The starting design is a 64-residue minibinder that rests its first two helices, and the loop between them, on a mostly helical surface of a MarR family winged helix-turn-helix transcriptional regulator from Brachybacterium. All structures and binding outcomes here are computational estimates, and none has been measured.

Target sequence: MPPDEPAAPRVPRMDPVHARAWRALVTVGQQLPARLDAQLTDDAGIINIEYAILGALAAAPDSTLRMGALAEGSLSSTPRTSKAVTRLQKRGLVERTSCAGDGRAINVHLTREGLRTYLRATPPHIELARDTILGDLSDEELTTLAGLLERVTDRLDDH

Starting binder sequence: MSKKFKEGLAYLIALAINGMISKEHIDDAFEYIVEEYGSDPGDEDVEKFKKKFYKVIDEYFKYR

From helix 1, binder Y11 lies against target L119, T122 and P123, while loop residue S22 hydrogen-bonds to the backbone of target A58. On helix 2, binder H25 meets target A58, S63 and L115, and Y32 covers target R116, L119 and R120. Binder D28 and E35 form salt bridges with target R112 and R116 respectively, and E24 sits near the similarly charged target D62.

Combining G8Q, L15M and I21L in the binder is expected to raise affinity. In helix 1, Q8 reaches target P123, where glycine had no stable contact. M15 and loop residue L21 turn glancing contacts into packing on target Y118 and L119, with M15 also covering T122, so their shapes may suit this largely nonpolar patch better. Binder Y11 shifts from target L119 and T122 to I126 and E127, hydrogen-bonding to the latter. All three changes enter the running best, with their individual contributions unresolved.

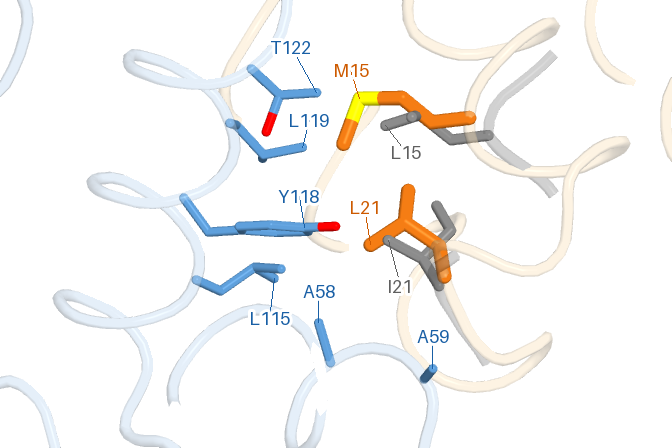
I21L and L15M beside target Y118, L119 and T122, with old side chains gray, new ones orange and target residues blue. Here and below, any dashes link polar atoms that lie close in one sampled model; the description keeps to bonds found in a majority of the models.

Owing to M15L, L21F and E31D, the modelled complex weakens greatly. L15 keeps only target T122, and F21 trades target Y118 for A58, so neither packs against the tyrosine. In helix 2, the shorter D31 loses the salt bridge to target R112. A new hydrogen bond from the binder's M20 backbone to target Y118 apparently fails to compensate.

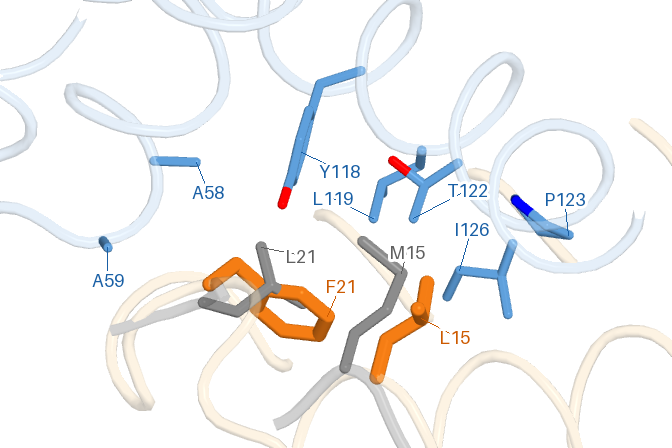
L21F and M15L near target A58, Y118, L119 and T122.

In the computational screen, E24Q, A29Q and E31H are predicted to weaken binding severely. In the running best, these helix 2 positions supply, respectively, hydrogen bonds to target D62 and S63, packing on L119 and the bridge to R112. The variant cannot be placed reliably, so crowding by Q29 and loss of charge pairing remain conjectures.

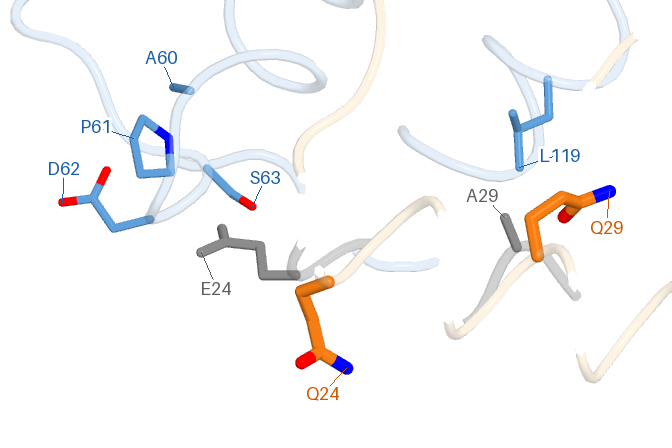
E24Q and A29Q with target D62, S63 and L119.

Against the target, the Y11D, M20R and L21M variant is predicted to perform far worse than the running best. No dependable binding arrangement emerges. Aspartate removes the ring that lay on target P123, I126 and E127 and could repel that glutamate, but the loop changes, which add a charge and replace the leucine on target Y118 and L119, may also matter.

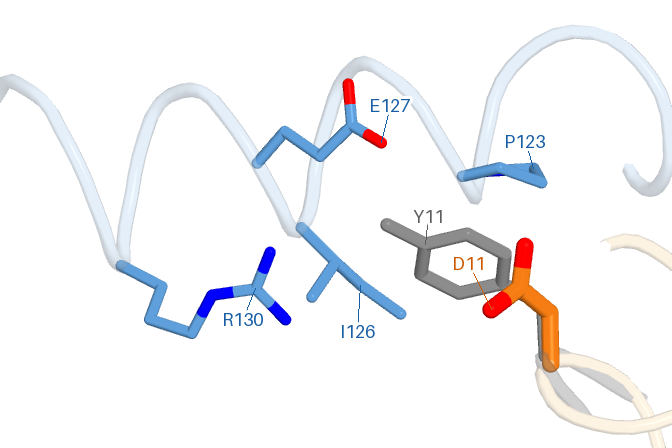
Y11D, overlaid on the earlier design's pose, near target P123, I126, E127 and R130.

When introduced into this binder, Q8F and E35Y sharply impair predicted binding. F8 keeps target P123 and adds L119, whereas Y35 in helix 2 gives up salt bridges to target R112 and R116 and finds no lasting partner. The lost charge pairing plausibly outweighs the added packing.

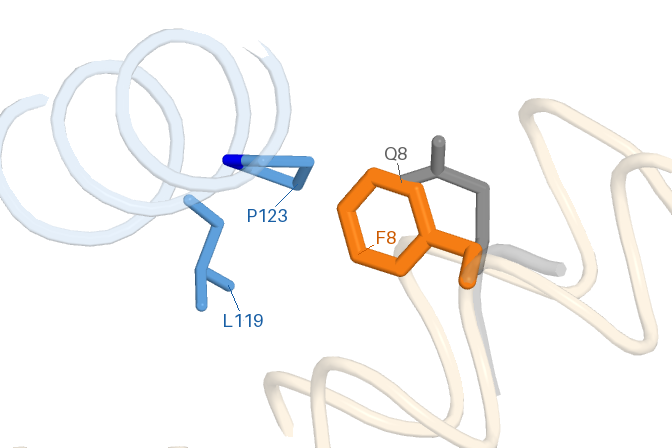
Q8F beside target L119 and P123.

Placing Y11E and E24M in the binder is expected to lower affinity. E11 retains target P123 but loses I126 and E127. M24 removes the like charge beside target D62 and still touches that residue, but forfeits the hydrogen bonds to D62 and S63. Either loss could outweigh the relief from repulsion.

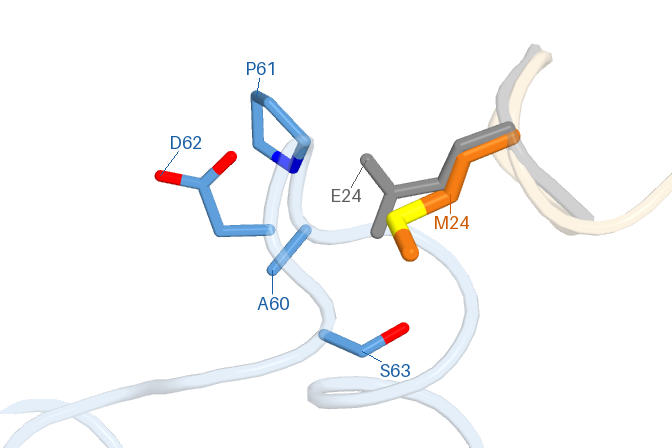
E24M at the target loop from A60 to S63.

With L21T, E24L and E35R, the complex is predicted to weaken drastically, and its geometry becomes uncertain. Threonine offers less nonpolar surface to target Y118 and L119, leucine cannot reproduce the side-chain hydrogen bonding of E24, and R35 puts a positive charge where an acid paired with target R112 and R116. Any of these may contribute.

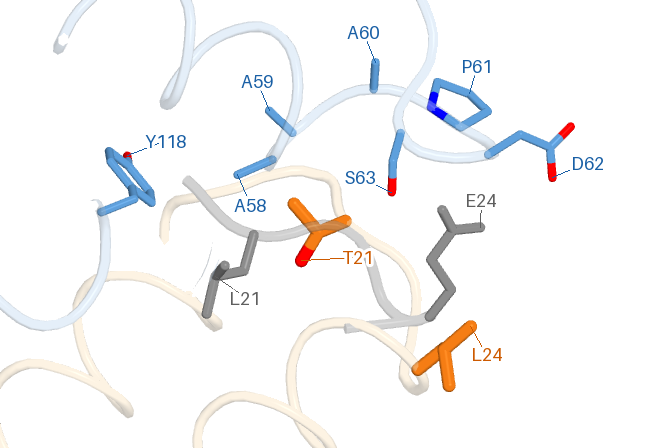
E24L and L21T, overlaid on the earlier design's pose, near target A58, D62, S63 and Y118.

The screen predicts that M20Q and E31K weaken binding greatly. Q20 hydrogen-bonds to target Y118, which methionine only brushed, but the charge reversal at position 31 removes the bridge to target R112. Binder E24 also loses its hydrogen bonds to target S63 and its packing on D62, probably adding to the cost.

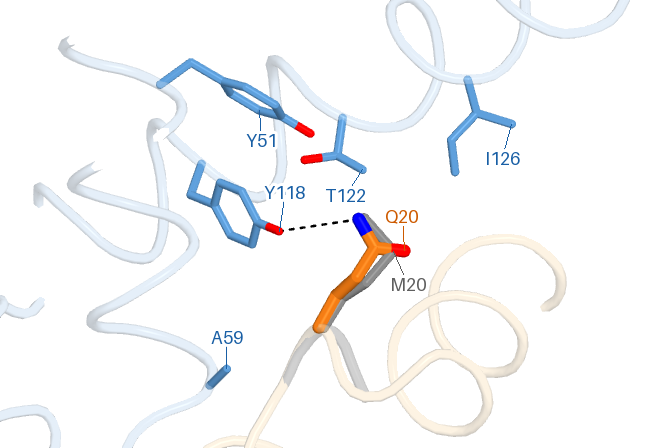
M20Q among target Y51, A59, Y118 and T122.

The Y11I and L21V variant is expected to perform worse than the running best. I11 holds target P123 but no longer reaches I126 or E127, and V21 merely grazes target Y118 and L119. Both remain hydrophobic, which suggests that reach matters as well as nonpolar character.

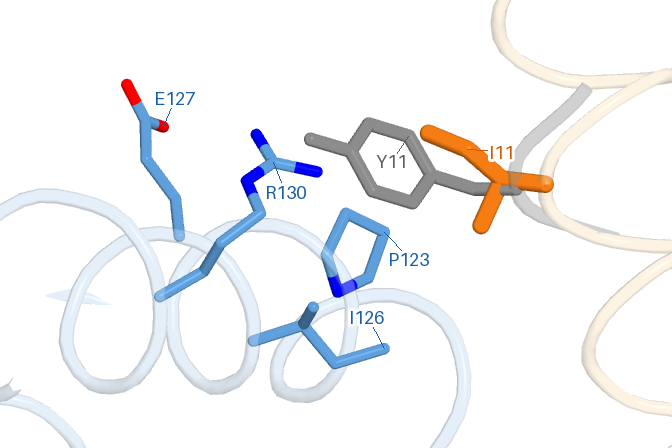
Y11I with target P123, I126, E127 and R130.

Introduced together, M20V, S22I and H25Y severely impair computed binding, leaving no trustworthy placement. In the running best, M20 touches the target only lightly, while S22 hydrogen-bonds to target A58 and H25 fits against A58, S63 and L115. Bulkier residues at positions 22 and 25 may obstruct this close approach.

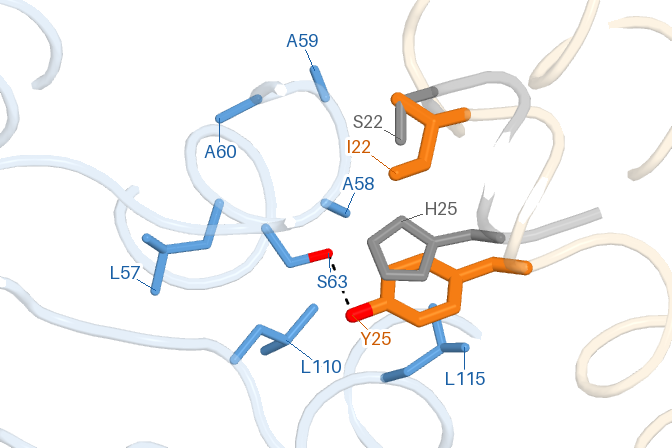
H25Y and S22I near target A58, A59, S63 and L115.

D28E and P41A in the binder are expected to raise affinity. Both lie in helix 2. Where aspartate only skimmed target L115, the longer E28 packs against R112 and L115 and forms salt bridges with R112 and R116. Position 41 has no stable target contact either way, so the extra reach is the likelier explanation, although removing proline could help the helix. Both changes join the running best.

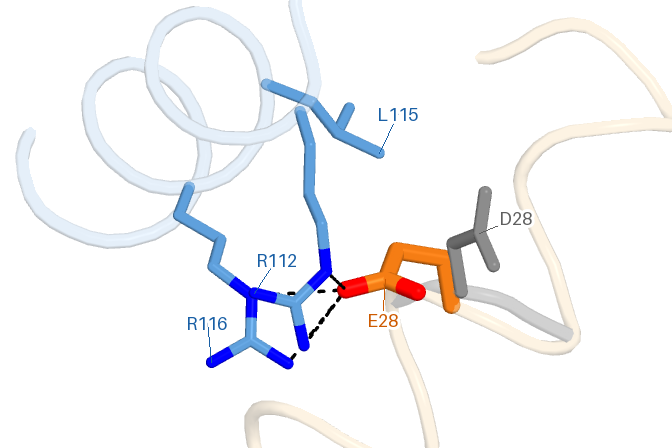
D28E beside target R112, L115 and R116.

With A29S and K52E, the modelled complex stays about as strong as before. Serine is small enough to touch target L119 as alanine did, although binder L21 loses its packing there. Position 52, in helix 3, has no steady target partner before or after. Neither change is kept.

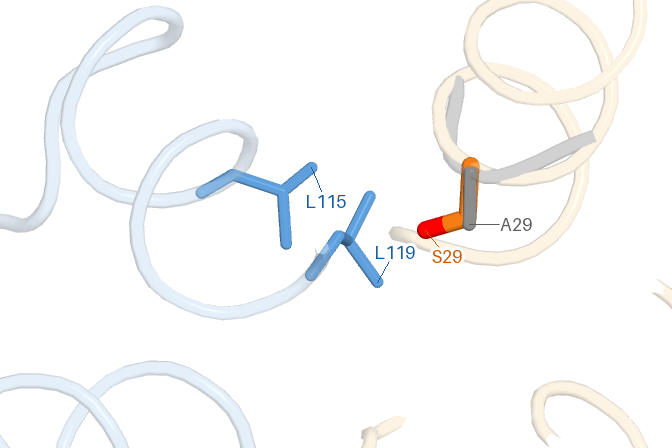
A29S with target L115 and L119.

In the screen, M20R, A29S and E35D are predicted to weaken binding greatly. The contacts do not explain this: R20 gains a hydrogen bond to target Y51, binder S22 gains one to target A60, and S29 and D35 keep target L119 and R116 respectively.

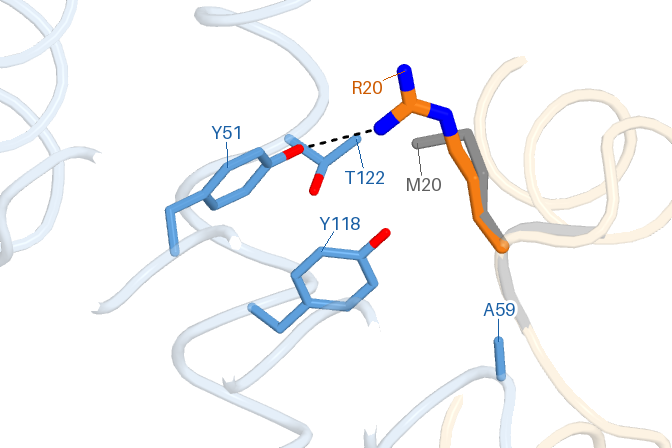
M20R among target Y51, A59, Y118 and T122.

Against the target, the E7Y and G19A variant is predicted to fare worse than the running best. In helix 1, Y7 gains packing and a hydrogen bond with target E127, while A19, like glycine, hardly meets target A59. Binder E28, however, loses its packing on target R112 and its bridge to R116. Replacing a flexible loop glycine might alter the fit, but the cause is unclear.

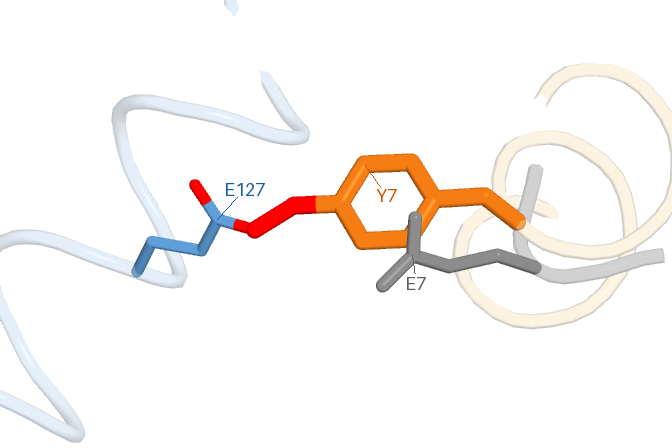
E7Y next to target E127.

When introduced into this binder, I13T, H25L and I57T improve predicted binding. L25 gives up histidine's hydrogen bond to target S63 but stays against A58 and L115, nonpolar partners that may suit leucine better. Positions 13 and 57, in helices 1 and 3, make no persistent target contact before or after, though indirect effects are possible. Binder E28 loses its target R112 packing and R116 bridge here too, so those contacts appear dispensable. All three changes are carried forward.

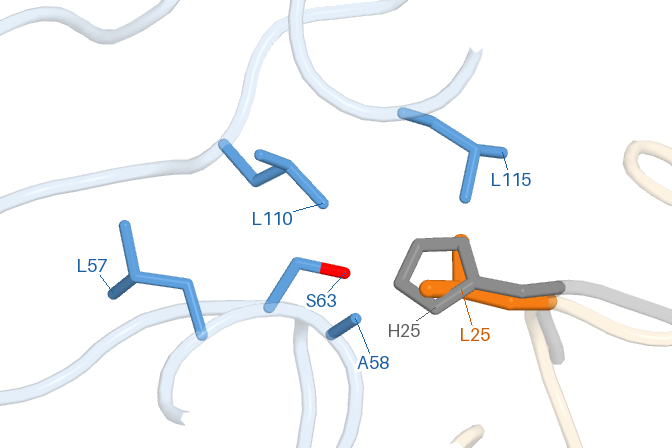
H25L near target A58, S63 and L115.

L25N and E35D in the binder are expected to leave affinity essentially intact. N25 keeps target L115 and exchanges packing on A58 for hydrogen bonds to its backbone and to S63, while D35 preserves the bridge to target R116. Binder S22 adds a hydrogen bond to target A60, and E28 regains its arginine contacts. Polar interactions seem to substitute for packing without net benefit, and the running best stands.

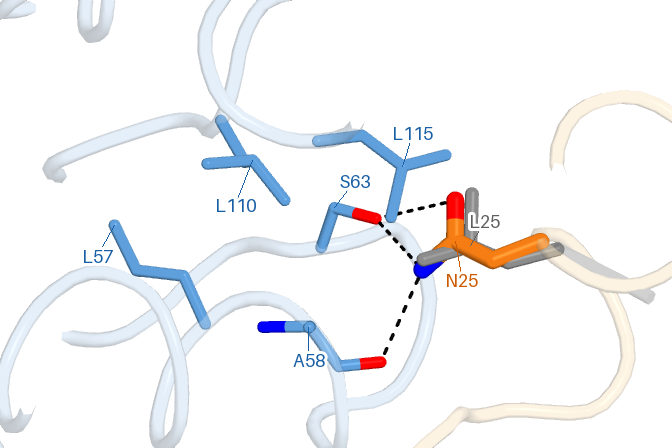
L25N near target A58, S63 and L115.

The overall best design carries G8Q, I13T, L15M, I21L, H25L, D28E, P41A and I57T. It is predicted to bind far better than the starting design, with a confidently modelled interface.

Final binder sequence: MSKKFKEQLAYLTAMAINGMLSKELIDEAFEYIVEEYGSDAGDEDVEKFKKKFYKVTDEYFKYR

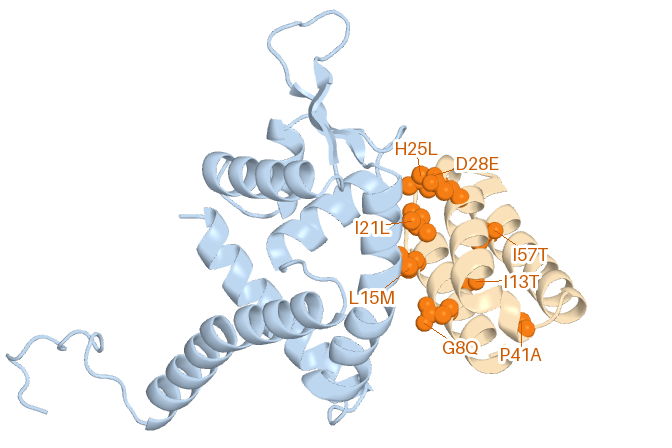
The whole final complex, with the target pale blue, the binder pale orange and side chains that differ from the start as orange spheres.

The predictions favor a binder that covers target Y118, L119 and T122 with well-fitted hydrophobic side chains: methionine at position 15 and leucine at 21, supported by a small residue at 29 and by Y32 on target L119. At one end, they favor tyrosine at 11, lying along target P123 and I126 and hydrogen-bonding to E127 and R130. At the other, binder S22 holds the backbone of target A58, and position 25 accepts leucine or, in the combination tried, asparagine. Acids are favored facing target R112 and R116: glutamate at 28 and 31, and glutamate or possibly aspartate at 35.

Because every variant combines changes, the cautions are tentative. The predictions disfavor removing the ring at binder position 11, shrinking or enlarging L21, adding bulk at 22 and 25, and neutralizing or reversing the charges at 31 and 35. Every variant replacing binder M20 or E24 also fares worse, so neither a light contact nor a nearby like charge is enough to mark a residue as expendable.